The binder covered a lysine-rich stretch of helix, along with a little neighbouring strand and loop, on a bacterial DUF4160 domain-containing protein. It was an antibody Fv, and each round tested an edit to the best design so far, the incumbent. Nothing was measured in a laboratory: every structure and every outcome was computed.

Target sequence: MPTVHREDGFNVIIYPNDHLPSHVHVIKGGGQVIIKLGSETEPPSLSQVYGDISNKEVVKALKIVATHQLKLITAWRTIHG

Starting design: VH: QVQLQESGPGLVKPSETLSLTCTVSGFSVSSYDWHWVRQAPGKGLEWLGVIYILDIKDYNTPFTSRLTISVDTSKNQFSLKLSSVTAADTAVYYCAREEDESLTHWGQGTLVTVSS VL: EIVLTQSPDFQSVTPKEKVTITCRASQSVNKSLHWYQQKPDQSPKLLIKHASTLESGIPSRFSGSGSGTDFTLTINSLEAEDAATYYCQQTSGDPDTFGQGTKLEIK

Predicted starting complex, target first:
Amino acid sequence: MPTVHREDGFNVIIYPNDHLPSHVHVIKGGGQVIIKLGSETEPPSLSQVYGDISNKEVVKALKIVATHQLKLITAWRTIHG
Amino acid sequence: QVQLQESGPGLVKPSETLSLTCTVSGFSVSSYDWHWVRQAPGKGLEWLGVIYILDIKDYNTPFTSRLTISVDTSKNQFSLKLSSVTAADTAVYYCAREEDESLTHWGQGTLVTVSS
Amino acid sequence: EIVLTQSPDFQSVTPKEKVTITCRASQSVNKSLHWYQQKPDQSPKLLIKHASTLESGIPSRFSGSGSGTDFTLTINSLEAEDAATYYCQQTSGDPDTFGQGTKLEIK
């Protein structure tokens, strides 16, 4: 798995074959959250939630991505650029 | 210097809607997760629900059909509405700010009495 | 729903004693267990977060321990101002839940 960040049991993944807009897959246990990365002027936003993941965990995934937004945007560009 | 202040009617008639507002100072209401907790006289703490960023909400199971939590960013407030109240809803109601799962800041509490 | 059972429900204590309050969860909450103090006619106050981390401004006589299902709040050398009701809270499961409370009174 092309994991670009790990935190608190969350795995943040950028797949090489994914399409714009820039996004990450955040996996926790049996669930997955797809989060659009936004930009330096636009915060991350929720795209899709799959599997067994609570609202509390979805919110934590969003906060992790927001905290590391620039790193993750850079990783997206490196992988897809 | 974060302060939370509950406000609303202290007396509500049975079957009506209990409506409370928490006014936040020192921080933007948009930046944190906000909880409501109540305590019936002489009883323990009961978690009611939370409103997260992006308007994501969780309510305690017995309240899912009666409870609404919302945010008003223009007034820097969040609110609670509990419909179809009974005497069992008589309690002190607290608003609280979450930081990393724990409730680090609490309002002073407001007593709401449900009585004819 | 995860039930938290505190022990004891009530304890009358003498100043300078060591006091231990337990919280047992009906299923594992890992370290997502927090302790609050509530004095009469006051709002709850966070003491310990994540089982063992002391909140800023809380006296060092308070400490917490445990993981999974069994947790302990310890007051090492009780002071008169510690007379209060203590609650544990878990935030691992949905909904969040509180224990029933432990009331400490001073003899």

The prefixes H: and L: mark the binder's heavy and light chains, and unprefixed residues belong to the target. Numbering is sequential along each chain and follows no antibody scheme.

At the start, CDR-H2 lay against the helix. H:Tyr52 rested on Lys56 and Val59, H:Ile53 on Lys63, H:Leu54 on Leu62, and H:Ile56 on Asn55 and Val59. H:Asp58 and the backbone of H:Lys57 hydrogen-bonded to Asn55. In CDR-H1, H:Asp33 formed a salt bridge with Lys63, while CDR-L3 held Lys56 through the backbone of L:Thr91 and the charge of L:Asp96.

With H:Y52Q, the first edit, the modelled association with the target seemed to deteriorate. The glutamine lay against Lys63 instead of Lys56 and Val59, and the pose shifted. H:Asp100 gained a salt bridge to Lys60, but Asn55 lost its packing with H:Ile56 and its hydrogen bonds to H:Lys57 and H:Asp58. Those losses probably outweighed the new ion pair.

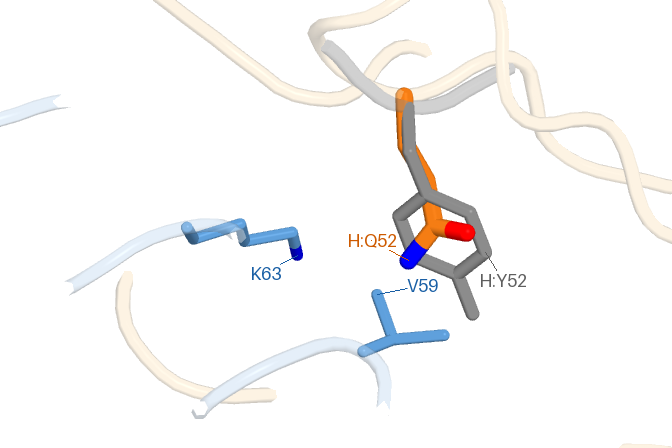
H:Y52Q near Val59 and Lys63, with the old binder laid onto the new pose, the old side chain gray, the new one orange and target residues blue. Dashes in these pictures mark polar contacts in a single prediction; the description keeps to bonds found in a majority of the models.

The next round tried H:D33Y, and predicted binding dropped sharply. The aspartate had paired with Lys63, whereas the variant could not be placed reliably on the target, so its contacts were unknown. A bulky, neutral ring was presumably a poor substitute for a compact negative charge facing a lysine.

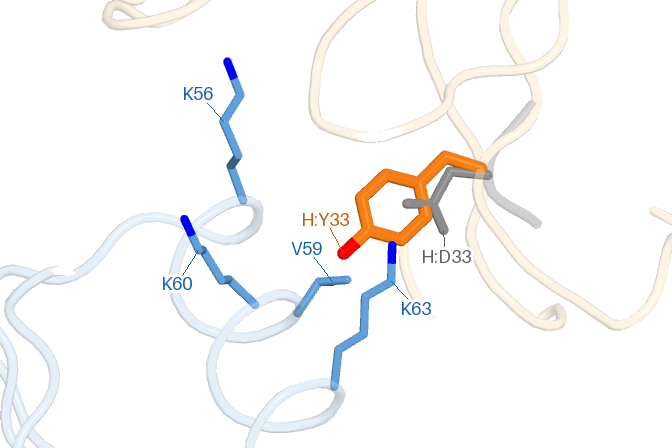
H:D33Y laid onto the earlier design's pose, near Lys56, Val59, Lys60 and Lys63.

After H:D58S, computed affinity held about level, and the incumbent stayed. Serine gave up the aspartate's hydrogen bond and packing with Asn55 and found no lasting partner, while L:Asp94 settled against Lys56. Either the lost bond contributed little or the new contact made up for it.

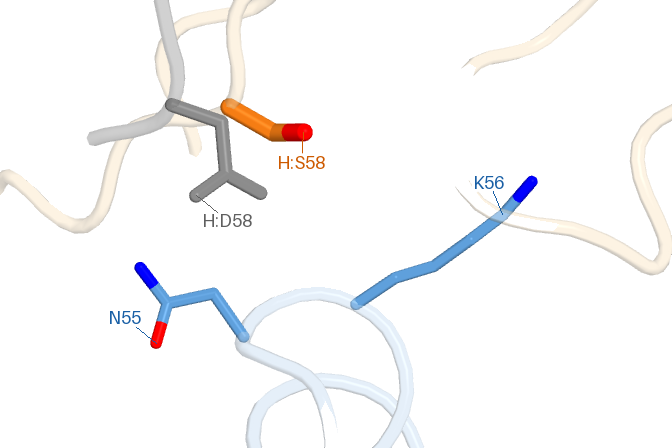
H:D58S beside Asn55 and Lys56.

H:L54F amounted to a predicted improvement, and the variant became the incumbent. Leucine had packed against Leu62 alone, but phenylalanine also reached Lys63. A lysine has a long hydrocarbon stem beneath its charge, so the broad ring may have covered nonpolar surface on both residues.

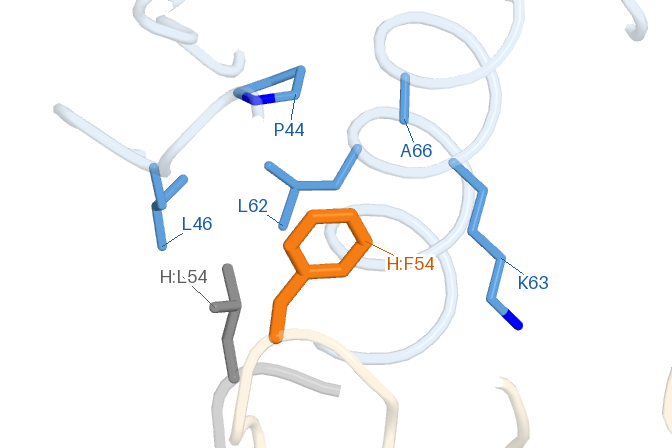
H:L54F among Pro44, Leu46, Leu62, Lys63 and Ala66.

Applied to this new incumbent, H:F54G was predicted to be roughly neutral for binding, and phenylalanine was retained. Glycine only grazed Leu62 and no longer reached Lys63, so the contacts did not explain the tolerance. Its backbone freedom may have benefited the loop enough to offset the missing ring.

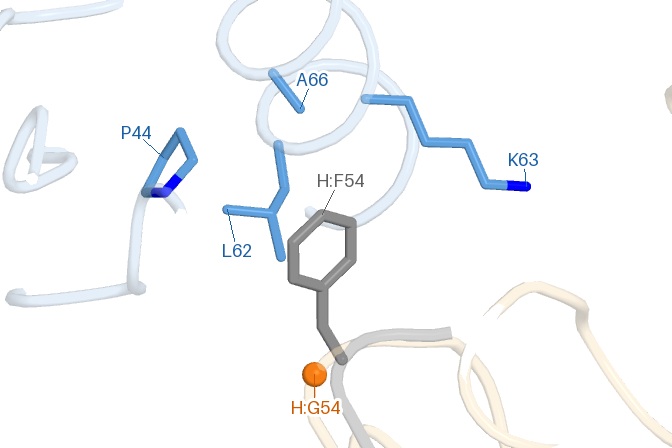
H:F54G with Pro44, Leu62, Lys63 and Ala66.

With L:S92K, the modelled association seemed to hold, and the edit was not adopted. Serine and lysine alike made only glancing contact with Lys56. A new positive charge might have repelled that lysine, but this CDR-L3 side chain was apparently too peripheral to matter.

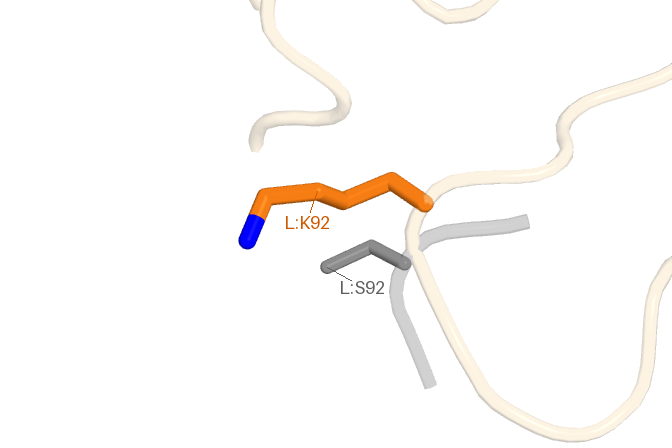
L:S92K, with no target residue close enough to be drawn.

When H:D58L was tried, predicted binding fell. Leucine merely brushed Asn55 and Lys56 where aspartate had hydrogen-bonded to Asn55, and H:Ile56 also lost its packing on Asn55. Because serine had been tolerated without that bond, the likelier cause was a larger, nonpolar group disturbing a polar site.

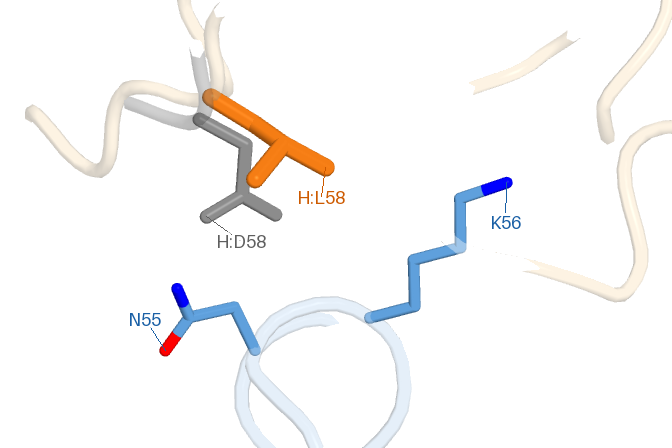
H:D58L next to Asn55 and Lys56.

As a result of H:D33E, computed affinity decreased. Glutamate kept the salt bridge to Lys63, so no lost contact accounted for the decline. Its extra methylene may have forced a less comfortable geometry, which would make length important here as well as charge.

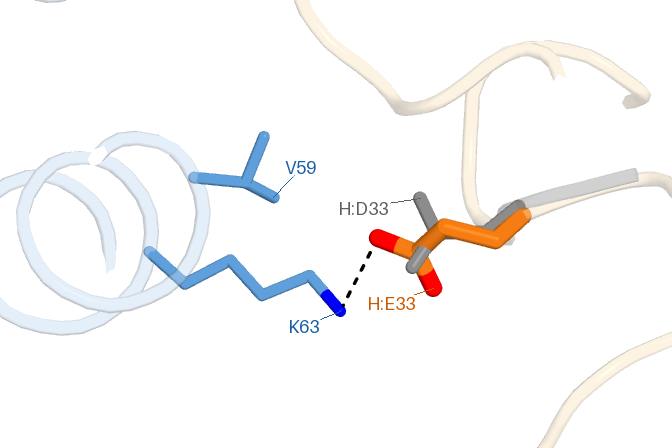
H:D33E with Val59 and Lys63.

The predicted verdict on H:F54N was a setback. Asparagine exchanged the ring's packing on Leu62 and Lys63 for a faint touch on Leu62, and a new salt bridge from H:Glu101 to Lys60 did not rescue it. Glycine had lost the same packing without penalty, so asparagine may have suffered from placing a polar amide by a nonpolar patch while offering less backbone freedom.

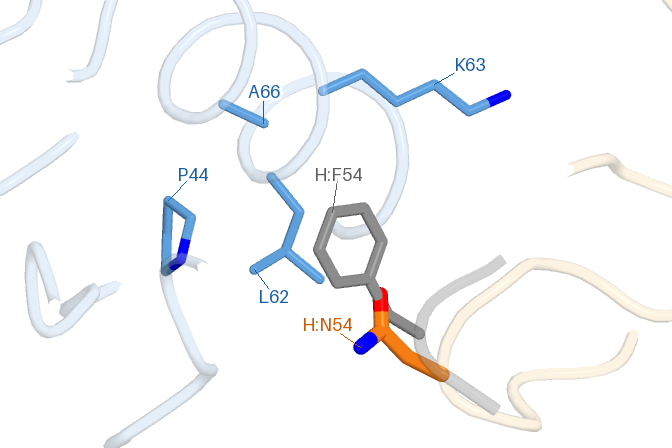
H:F54N among Pro44, Leu62, Lys63 and Ala66.

Applied to the incumbent, H:I56V was predicted to be detrimental to binding. Valine still lay against Asn55 and Val59, so the partners alone gave no explanation. Being one carbon smaller than isoleucine, it plausibly filled the same space less snugly.

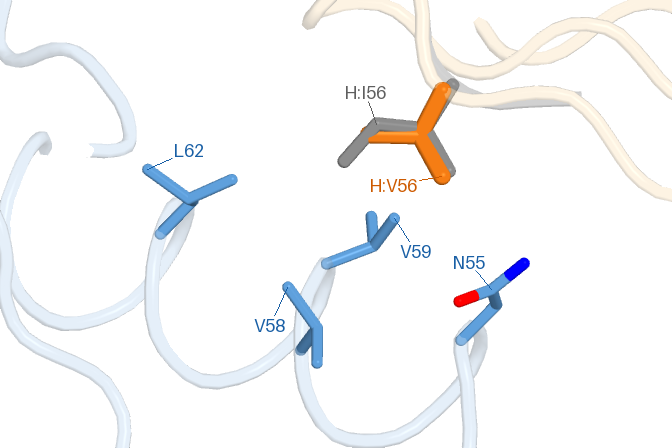
H:I56V near Asn55, Val58, Val59 and Leu62.

With L:D94G, the modelled association seemed little changed, and the incumbent was kept. The aspartate had only skimmed Ser54 and Lys56, and glycine made no persistent contact. The neighbouring L:Gly93 lost a backbone hydrogen bond that it made to Lys56 in the incumbent, which suggested that this part of the loop had some slack.

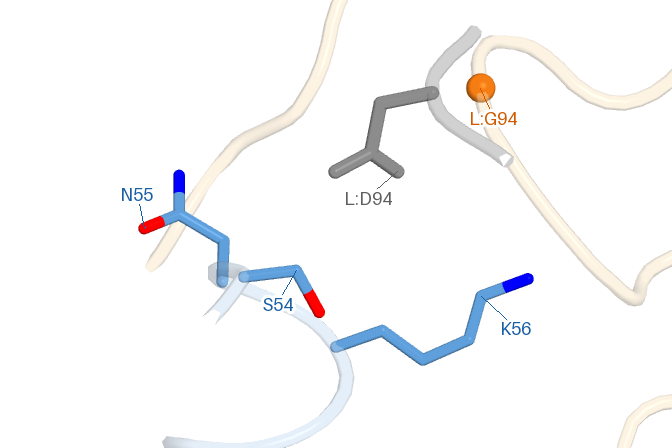
L:D94G beside Ser54, Asn55 and Lys56.

Another round tried H:I56H, and predicted binding fell steeply. Histidine kept the contact with Val59 but lost that with Asn55, and the backbones of L:Thr91 and L:Gly93 both let go of Lys56. The flat, polar ring probably fitted badly where isoleucine had sat, unsettling the light chain's hold too.

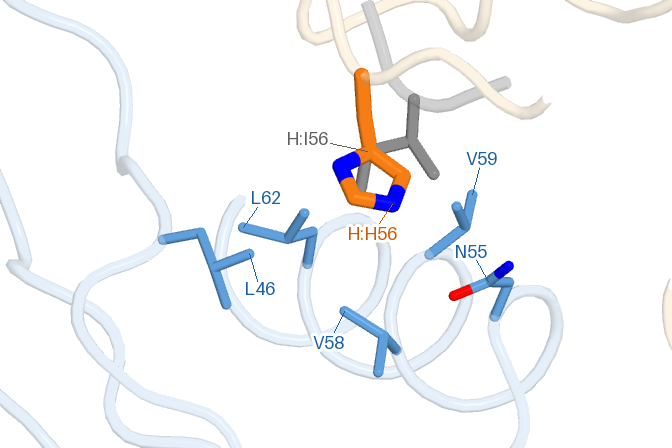
H:I56H among Leu46, Asn55, Val58, Val59 and Leu62.

As a result of H:Y52S, computed affinity increased, and the edit joined H:L54F in a new incumbent. By this stage the tyrosine packed only against Val59, a contact that serine preserved. In CDR-H3, H:Glu98 gained a salt bridge to Lys63 and H:Glu101 gained one to Lys60, while H:Ile53 left Lys63 and H:Asp58 lost its hydrogen bond to Asn55. The small side chain may have let the acidic loop approach the lysines. The longer glutamine, tested before H:L54F, had instead given up Val59 and displaced the binder.

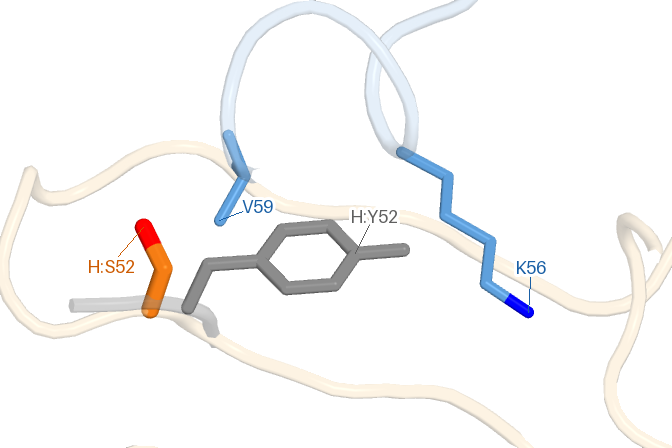
H:Y52S with Lys56 and Val59.

The reversion H:F54L came out as a large predicted setback. Leucine kept Leu62 but lost Lys63, mirroring the earlier exchange. Phenylalanine was thus favored over leucine with either tyrosine or serine at H:52. Its reach probably helped, although the earlier glycine result showed that size alone could not order the variants.

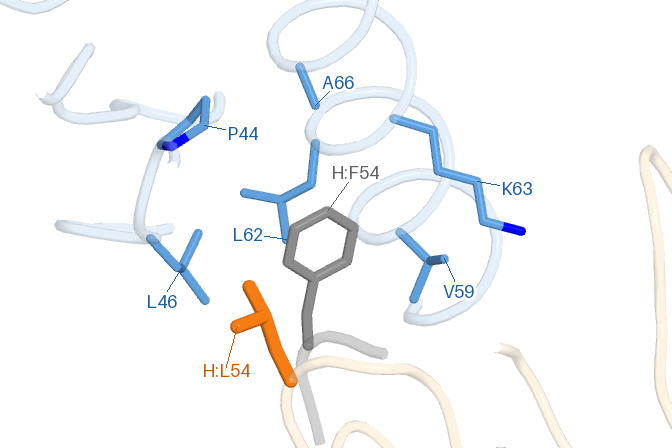
H:F54L among Pro44, Leu46, Val59, Leu62, Lys63 and Ala66.

Applied to the incumbent, H:D58K was predicted to be severely detrimental to binding. Aspartate had still packed against Asn55, which lysine scarcely reached. H:Ile56 also slipped off Asn55, and Lys56 lost its hydrogen bonds to the L:Thr91 and L:Gly93 backbones, though it gained a salt bridge with L:Asp94. A long, positive side chain near Lys56 may have added repulsion to the crowding suspected with leucine.

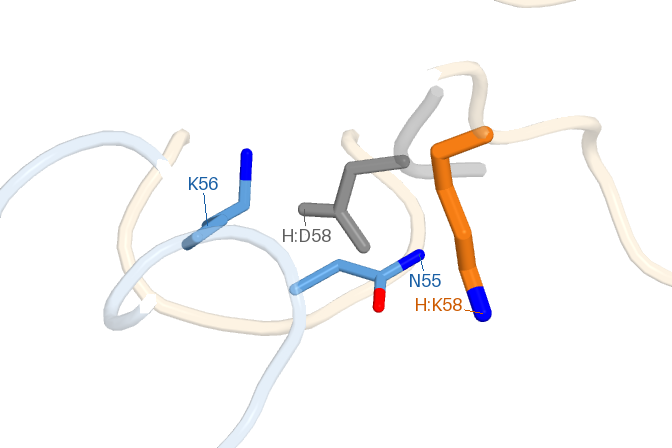
H:D58K beside Asn55 and Lys56.

With L:G93T, the modelled association seemed to weaken. Glycine had hydrogen-bonded to Lys56 through its backbone, whereas threonine had no stable contact. That bond had vanished harmlessly with L:D94G in the previous incumbent, so the branched side chain may also have imposed a less suitable loop shape.

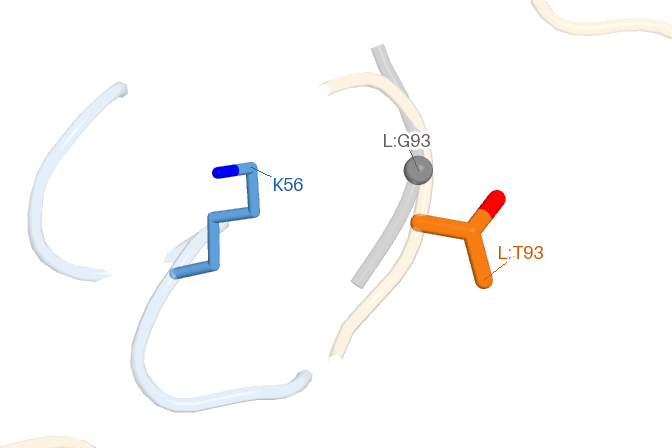
L:G93T near Lys56.

When L:T91S was tried, predicted binding held steady, and threonine stayed. Both residues made the same hydrogen bond to Lys56. Since that bond came from the backbone, removing a side-chain methyl group presumably cost little.

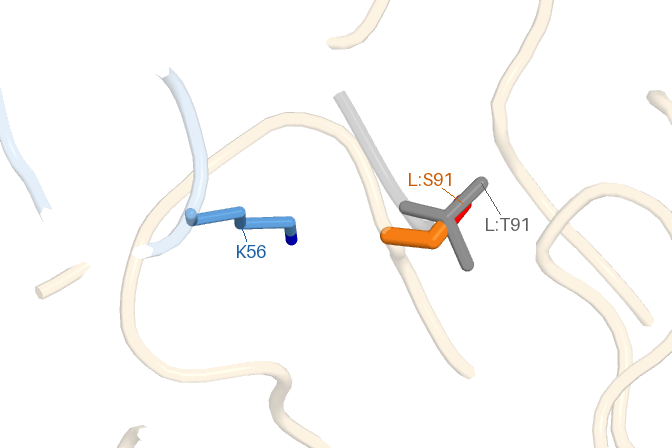
L:T91S next to Lys56.

The best design overall carried H:L54F and H:Y52S. It was predicted to bind far better than the starting design, with moderate confidence in its modelled interface.

Final design: VH: QVQLQESGPGLVKPSETLSLTCTVSGFSVSSYDWHWVRQAPGKGLEWLGVISIFDIKDYNTPFTSRLTISVDTSKNQFSLKLSSVTAADTAVYYCAREEDESLTHWGQGTLVTVSS VL: EIVLTQSPDFQSVTPKEKVTITCRASQSVNKSLHWYQQKPDQSPKLLIKHASTLESGIPSRFSGSGSGTDFTLTINSLEAEDAATYYCQQTSGDPDTFGQGTKLEIK

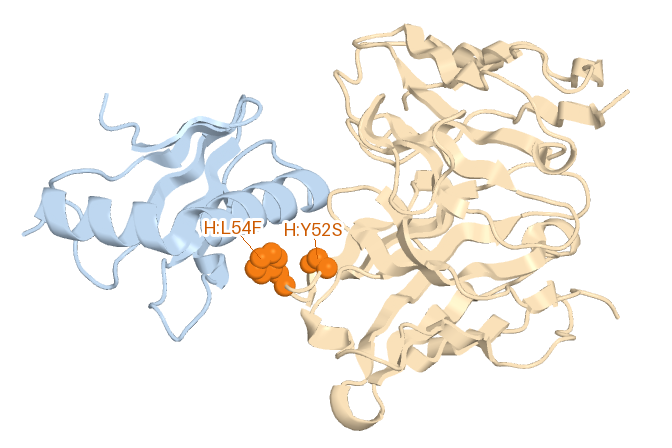
The whole final complex, with the target pale blue, the binder pale orange and the side chains changed by H:Y52S and H:L54F as orange spheres.

Taken together, the predictions favored a binder that met the helix's lysines with acidic side chains: H:Asp33 and H:Glu98 at Lys63, H:Glu101 at Lys60, and L:Asp96 at Lys56. Of these only H:33 was varied, and there aspartate was preferred to glutamate and strongly preferred to tyrosine. Backbone hydrogen bonds completed the polar contacts, from H:Lys57 to Asn55 and from L:Thr91 and L:Gly93 to Lys56. Glycine suited L:93 better than threonine, whereas L:91, L:92 and L:94 tolerated the edits tried.

Over Val59 and Leu62, the predictions favored a closely fitted CDR-H2, with a small serine at H:52, an aromatic phenylalanine at H:54 and a full-sized aliphatic isoleucine at H:56. Glycine at H:54 and serine in place of H:Asp58 were tolerated, though both were tested only before H:Y52S. The choices to avoid for predicted binding were glutamine at H:52, leucine or asparagine at H:54, valine or especially histidine at H:56, and a bulky nonpolar or, above all, positive side chain at H:58, where a short polar one fared best beside Asn55.